# Varying a minibinder against PhnG

The target was the protein PhnG from Bacteroidota, or possibly one domain of it.

Target sequence: MQDQDYILCECELQLLEAFVVTLETTVEVQLVKQPALCMTMIQAEDSVEFQPFYLGEALTTECELLVNGTRGIGICLGDEPVRAYCIAFIDAYSQLSDVPMQPVADFLSQQAAIIEHNAKIENDLILRTKVDFKLMEQD

Starting minibinder: SIPEDDLEYSTGFPIAVEIPEGQILELLIKFARDEETDELVARVTVLKKSSDEPLDFTVSVTHRRLN

A model of the two together, with the target as the first chain:
């Protein structure tokens, strides 16, 4: 099962936005922190030498808002203000106790299936057309 | 310490990184808001490793707004 965060970060933005718009008409939204660029830095500390080392950094977008007074936070890779907004909205909406959850569950299920299908197609193409880094004569 | 079910880790993203030995890690970085400090707390989960060898390091994340 794909995680909600994975699905919302990977799904087609146009579909995500359209879905969020259908829910927005039933609730009240207030921006707390407008979508803005962030830096997410990934570090590690070696257990043997106790020295930090750098694994990478990612440009991300963060949005924070209230839906009917409930806070939601959205963070995604890249400069994607609309996606960060949509993720924050769903995060807040999913915490509400008096709204229908089935539409959210259905959307996530549908997107998970699309993402899984697309990943299979892409993987098959890579296996047929690329120098094989998994099948190199490994030990 | 806060158990995972007490902290609402509701947003995050996957990312692939290469470690010094050439191993590829797939990480899931998740965020939760600490309501007392109003800060984001990050948690990292290793989703997939390209090698069976156990990791001998810990991973941490720093997240900040650029503006």
């Amino acid at each position: 099962m794909q995680d909600q965060d994975y699905i919302l970060c990977e799904c087609e933005l146009q579909l995500l936005e359209a879905f969020v718009v259908t829910l927005e008409t039933t609730v009240e939204v207030q921006l707390v922190k407008q979508p803005a660029l962030c830096m997410t830095m990934i570090q590690a500390e070696d257990s043997v030498e106790f020295q930090p080392f750098y694994l990478g950094e990612a440009l991300t977008t963060e949005c924070e808002l209230l839906v009917n007074g409930t806070r939601g936070i959205g963070i995604c890779l890249g400069d994607e203000p609309v996606r960060a907004y949509c993720i924050a909205f769903i995060d807040a909406y999913s915490q509400l106790s008096d709204v229908p959850m089935q539409p959210v569950a259905d959307f996530l299920s549908q997107q998970a299936a699309i993402i899984e299908h697309n990943a299979k197609i892409e993987n098959d193409l890579i296996l047929r057309t690329k120098v094989d880094f998994k099948l190199m004569e490994q030990d | 310490s806060i158990p995972e079910d007490d902290l609402e880790y509701s947003t995050g993203f996957p990312i692939a990184v290469e470690i010094p030995e050439g191993q590829i890690l797939e990480l899931l970085i998740k965020f939760a808001r600490d309501e007392e400090t109003d800060e984001l707390v990050a948690r990292v989960t290793v989703l997939k490793k390209s090698s069976d060898e156990p990791l001998d390091f810990t991973v941490s994340v720093t997240h900040r707004r650029l503006n």

Every structure and every effect on binding described here came from computer prediction, and none was measured.

## The first strand and its neighbours

We begin with S10W+F13W+F31V, a mutant predicted to be damaging relative to the start. On the binder's first strand, S10 had hydrogen-bonded to target D91, whereas tryptophan only grazed target D5. W13 kept most of the phenylalanine's partners but lost target C76, and V31, on the second strand, still reached target I75. The missing hydrogen bond or the reshaped hydrophobic surface could have been responsible.

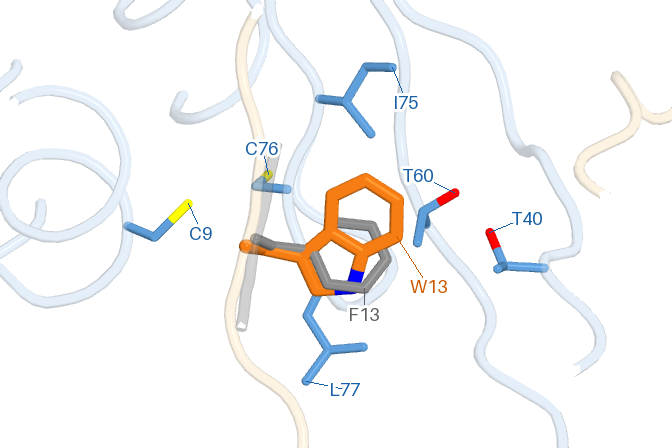
F13W beside target T40, T60, I75, C76 and L77, with the old side chain gray, the new one orange and target residues blue, as in all close-ups. In every panel, a dashed line is a polar contact in that particular model; a bond that most other predictions lack is treated as absent in the text.

D38G+H63Y was also predicted to be damaging. Glycine removed a salt bridge from the binder's third strand to target R71. On the fourth strand, tyrosine stayed against target C38 but gave up the histidine's hydrogen bonds to T40 and E62, along with its contact with I75. Both substitutions took away polar interactions, so we cannot blame either alone.

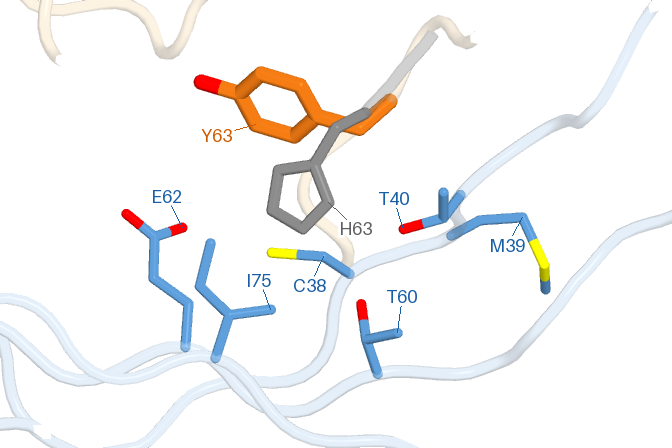
H63Y among target C38, T40, E62 and I75.

Next came S10R+I19T, which was predicted to be advantageous and became the best design so far. Where serine had offered target D91 a hydrogen bond, the longer, positively charged arginine formed a salt bridge and also lay against Q95. Farther along the first strand, threonine made less contact with target L55 than isoleucine had. The charge pair seemed the likelier source of the gain, though the two substitutions arrived together.

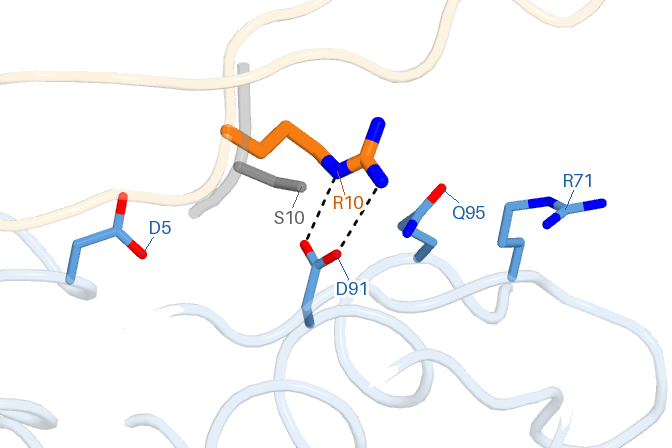
S10R near target D91 and Q95.

Against that new design, R10S+K30Q+K49T was predicted to be tolerated, with no clear change, and was not kept. Position 10 went back to hydrogen-bonding with target D91, glutamine lost the salt bridge from K30 to target D5, and position 49 had no steady partner either way. Meanwhile, binder T11 and T19 gained contact with target I75 and L55, respectively, perhaps in compensation. So we should be cautious about how much credit arginine deserved.

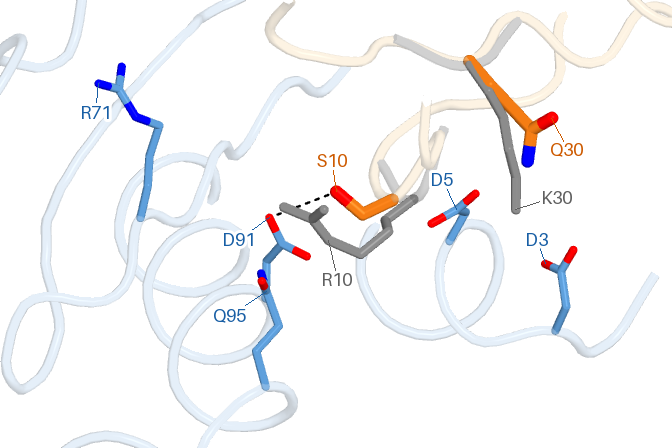
R10S and K30Q with target D3, D5, D91 and Q95.

The prediction for L27F+F31Y+K49I was a damaging one. On the second strand, F27 reached target L55 and Y31 kept the contact with I75, while position 49 still had no steady partner. Elsewhere, binder P20 came away from target F53. The added bulk or the tyrosine hydroxyl may have fitted poorly, but the contacts gave no clear explanation.

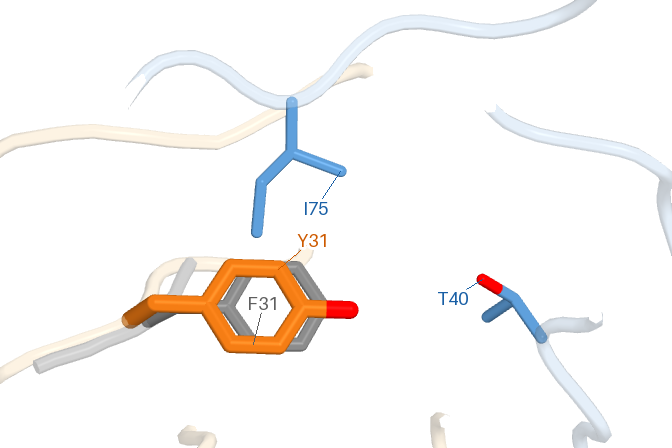
F31Y next to target T40 and I75.

L40I+D56I+R65E was predicted to be tolerated, and was left behind. I40, on the third strand, settled against target I73. The loop substitution D56I removed a negative charge near target D46 while preserving the backbone bonds to S47. On the fourth strand, reversing the charge at 65 exchanged a salt bridge with target E62 for one with target K33, which suggested that this spot offered a partner for either sign.

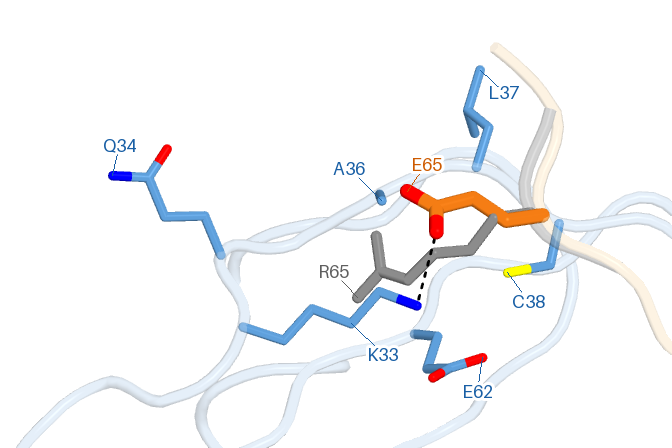
R65E with target K33, A36, C38 and E62.

A single substitution, F13L, was predicted to be neutral and was not adopted. The phenylalanine ring had spanned target T40, T60, I75 and L77, while the smaller leucine rested against C76 and L77. Nearby, binder T11 picked up contacts with target G74 and I75. Apparently this patch could accept a hydrophobic side chain without an aromatic ring.

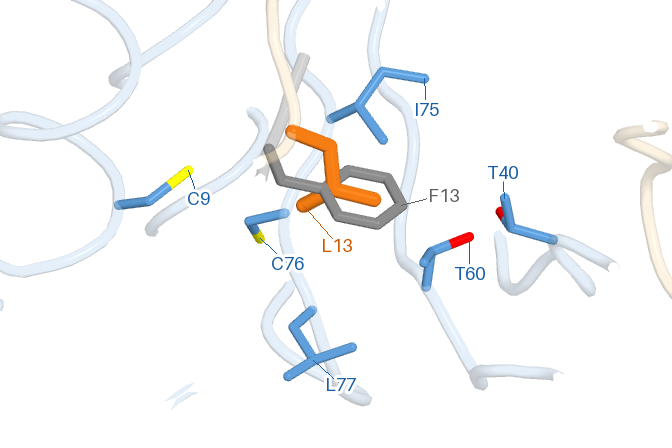
F13L beside target T40, T60, I75, C76 and L77.

## The charged rim and the fourth strand

For D5E+R33K+S60Y, the predicted effect was advantageous, and all three substitutions were carried forward. Binder position 5, in a loop, had no steady target contact. On the second strand, binder K33 kept the arginine's salt bridge to target E64, lost the one to E62, and lay against R71 despite their like charges. On the fourth strand, Y60 retained the backbone hydrogen bond to target Q43 and added packing against Q43 and A44. Covering more surface with a ring was a plausible benefit, although no mutant isolated it.

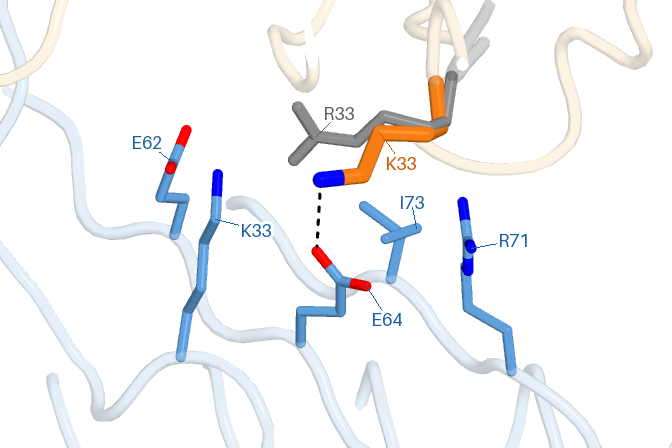
Binder R33K among target K33, E62, E64, R71 and I73.

Now consider F57Q, which was predicted to be damaging. At the start of the fourth strand, phenylalanine had nestled against target A44 and F53, with a backbone hydrogen bond to S47. Glutamine still touched A44 and F53, and added E45, but the bond to S47 was gone. A polar amide was probably a poor replacement for a ring beside the target's own aromatic side chain.

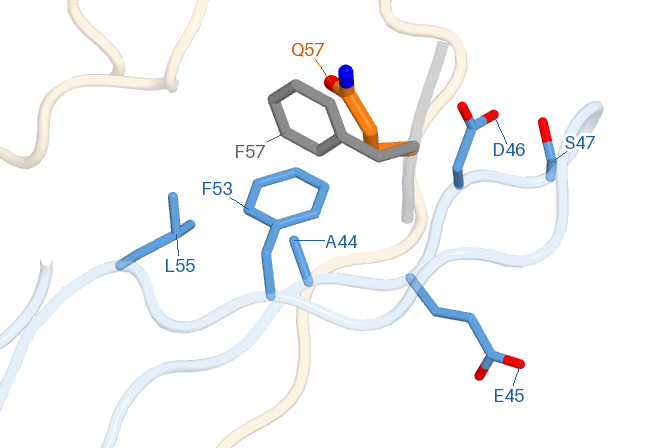
F57Q with target A44, E45, S47 and F53.

E35D was predicted to be advantageous, and it joined the best design so far. This loop residue formed a salt bridge with target R71 both before and after. Elsewhere, binder V61 gained contact with target I42, while binder F13 lost target T40. The shorter aspartate may have held the same charge pair with less flexibility, but the contacts alone did not settle the reason.

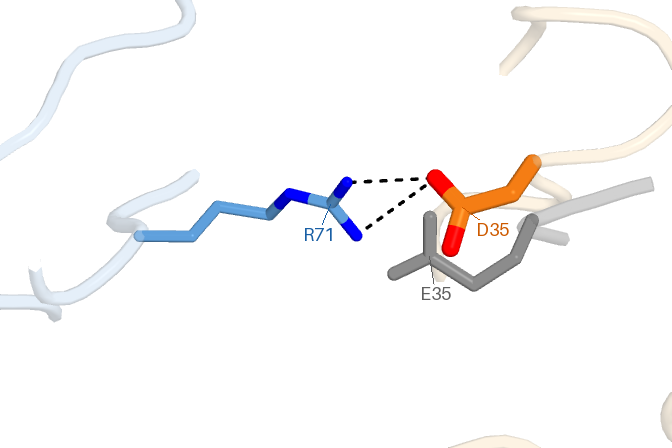
E35D beside target R71.

With V61A, the prediction was a tolerated substitution that brought no gain, so valine stayed. Valine had rested on target I42 from the middle of the fourth strand, and alanine only brushed T40, M41 and I42. Binder V17 lost its contact with I42 as well. That much packing seemed dispensable, at least when the replacement was small and nonpolar.

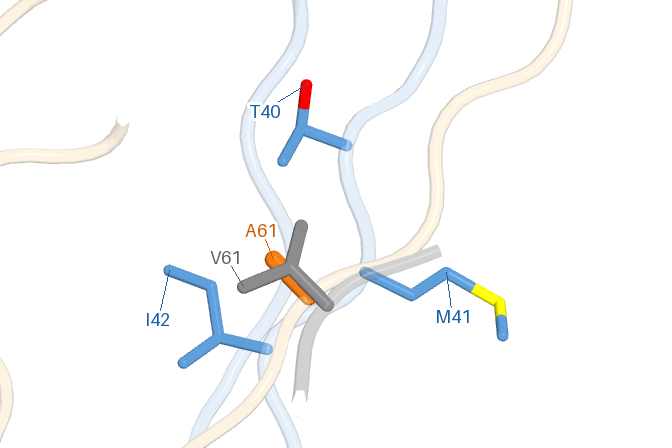
V61A opposite target T40, M41 and I42.

V61D+T62S+R64L was predicted to be severely damaging. Aspartate lost the valine's packing and brought a negative charge near hydrophobic target I42. S62 preserved the hydrogen bonds to target M41 and Q43, but L64 lost the backbone bond to M39, one rung in the pairing between binder and target strands. Since alanine had been tolerated at 61, lost bulk alone was an unlikely cause. A poorly solvated charge or a disturbed strand pairing made more sense.

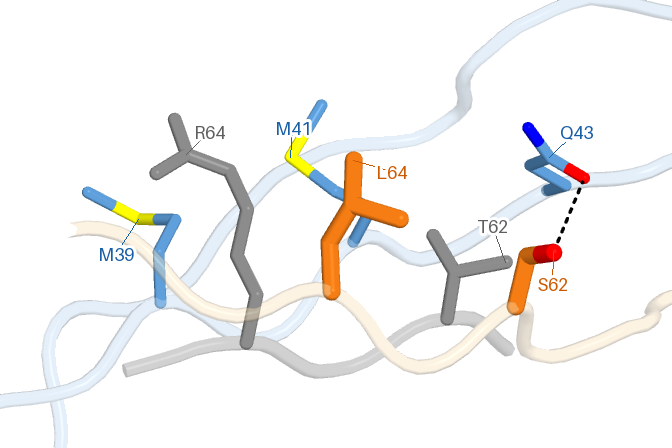
T62S and R64L along target M39, M41 and Q43.

The mutant F57L+T62M+L66F came out as damaging in the prediction. L57 remained against target A44 and F53 without the backbone bond to S47. M62 kept its backbone pairing with target M41 but lost the threonine's hydrogen bond to Q43. In the terminal loop, F66 held all the leucine's contacts and added target L59. Whatever that extra surface offered, it apparently did not cover the losses.

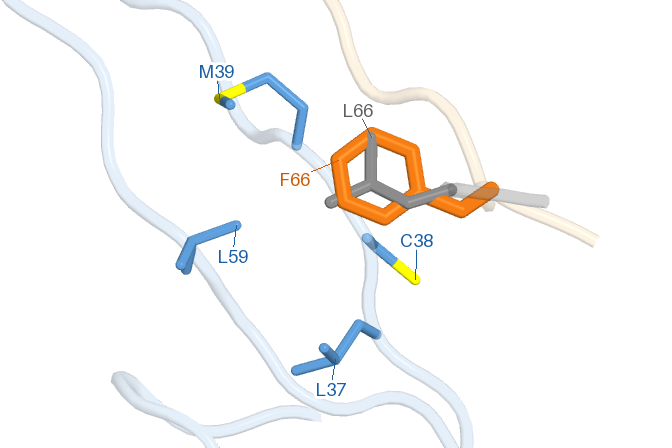
L66F with target L37, C38, M39 and L59.

## The hydrophobic face and its borders

F13Y+V59A+R64I was predicted to be highly damaging. Y13 gained a hydrogen bond to target T40, and I64 kept the backbone bond to M39 while adding contact with M41. On the fourth strand, however, A59 scarcely reached target L55, which valine had covered. Uncovering that leucine may have been costly, as may placing a hydroxyl in the largely nonpolar patch around binder position 13. The effects could not be separated.

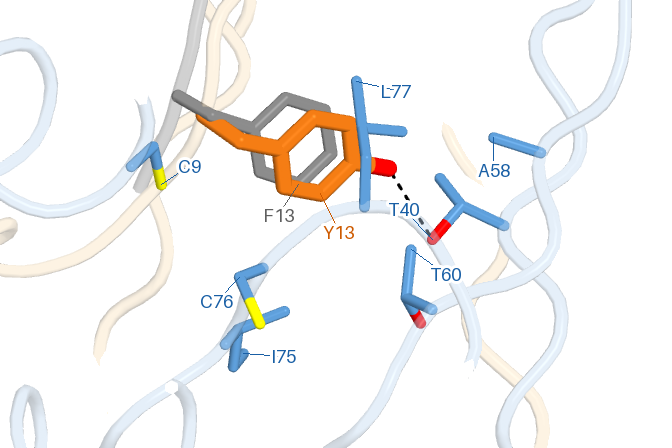
F13Y among target T40, T60, I75, C76 and L77.

For T11M+V59K, too, the predicted damage was large. Methionine traded the threonine's hydrogen bond to the backbone of target I73 for packing against I73 and I75 and a backbone bond to target D5. K59 still lay on target L55, but brought a charge to that nonpolar surface, and binder V17 and I29 both lost target I42. Position 59 had now changed in two badly affected mutants, which hinted that valine suited it, although each carried other substitutions.

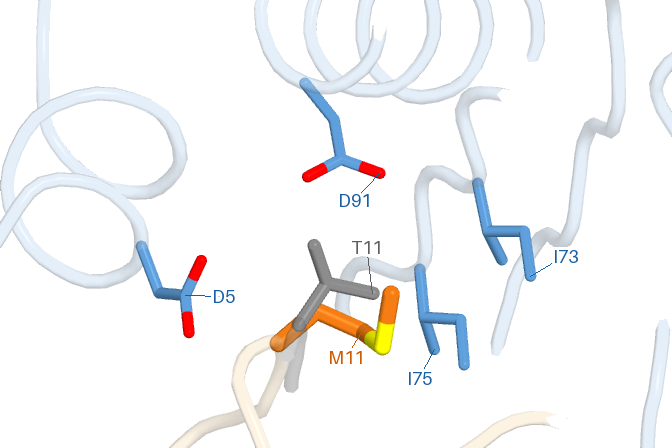
T11M near target D5, I73, I75 and D91.

K30M, on the second strand, was predicted to be tolerated and was not retained. Lysine had formed a salt bridge with target D5, which the uncharged methionine hardly touched. Together with the earlier mutant containing K30Q, this suggested that the charge pair contributed little, as is common for salt bridges that compete with water.

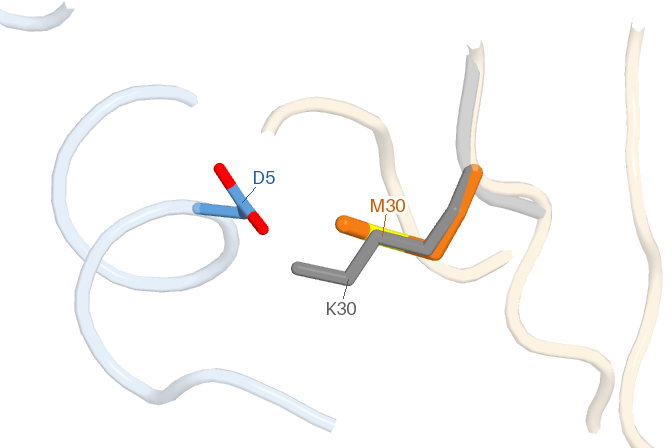
K30M next to target D5.

Back at position 57, F57V was predicted to be damaging. Valine touched target A44, E45 and F53, but the backbone bond to S47 disappeared, just as it had with glutamine and leucine. Because valine is nonpolar, hydrophobicity alone was evidently insufficient. The large, flat ring may have both fitted against target F53 and positioned the binder's backbone for that bond.

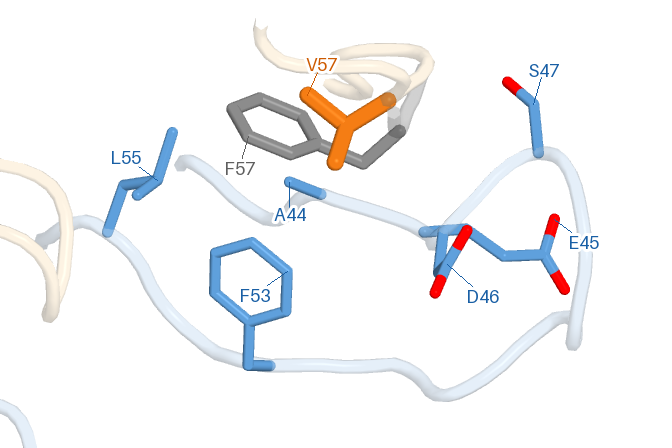
F57V with target A44, E45, S47 and F53.

The prediction for E18L was neutral, and glutamate remained. Either residue at this first-strand position only skimmed target L55, and no other contacts changed. A more hydrophobic side chain presumably had little to offer with so little target surface in reach.

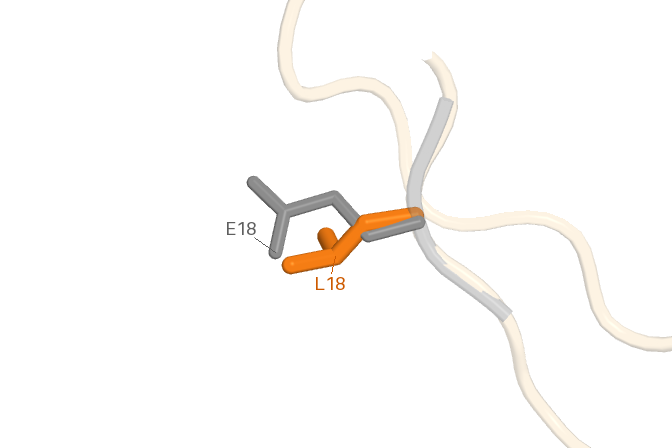
E18L, with no target residue close enough to be drawn.

F31N+L66R was predicted to be strongly damaging. The small, polar N31 all but lost the contact that phenylalanine had made with target I75. R66 kept its backbone bond and packing with target L37, but let go of C38 and M39. Hydrophobic contact was thus reduced at two separate sites, and either or both could have driven the decline.

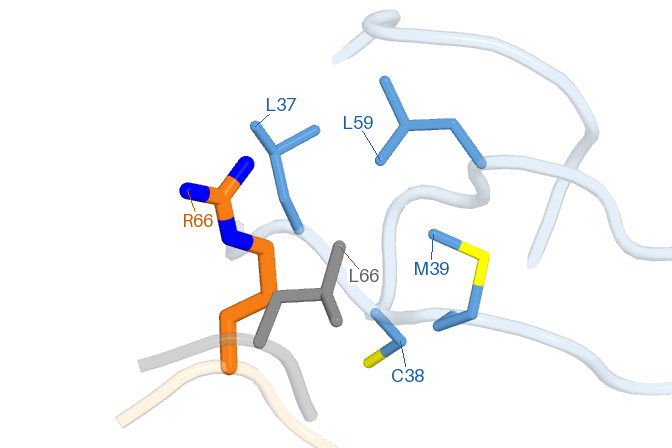
L66R beside target L37, C38, M39 and L59.

## The whole interface

The best design overall carried D5E+S10R+I19T+R33K+E35D+S60Y. Together these substitutions were predicted to be highly advantageous over the start, and the interface was modelled with confidence.

Final sequence: SIPEEDLEYRTGFPIAVETPEGQILELLIKFAKDDETDELVARVTVLKKSSDEPLDFTVYVTHRRLN

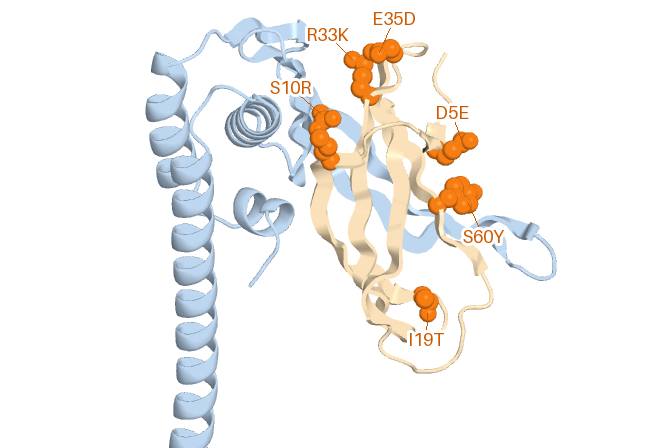
The whole final complex, with the target pale blue, the binder pale orange and the side chains that differ from the start as orange spheres.

So what did this target want from a binder? The predictions favored a fourth strand and flanking loops whose backbone paired with target L37, M39, M41, Q43, E45 and S47. Along that stretch, the clearest preference was for phenylalanine at binder position 57, against target A44 and F53. Evidence from combined substitutions also supported valine at 59 against target L55, tyrosine at 60 over Q43 and A44, histidine at 63 bonding to T40 and E62, and leucine at 66 across L37, C38 and M39.

On the binder's other strands, the predictions favored phenylalanine or leucine at 13 and, less certainly, phenylalanine at 31 against target I75 and a hydrogen-bonding threonine at 11. Around the rim, they preferred aspartate to glutamate at 35, facing target R71, and possibly arginine at 10, facing target D91. Binder positions 18, 30 and 65 were more forgiving, and 61 accepted either valine or alanine.

The changes to avoid were replacing the ring at 57 and disturbing the backbone pairing. The predictions also disfavored combinations that shrank V59, or that put polar or charged side chains at binder positions 31, 59, 61 and 66, where the target presented hydrophobic surface.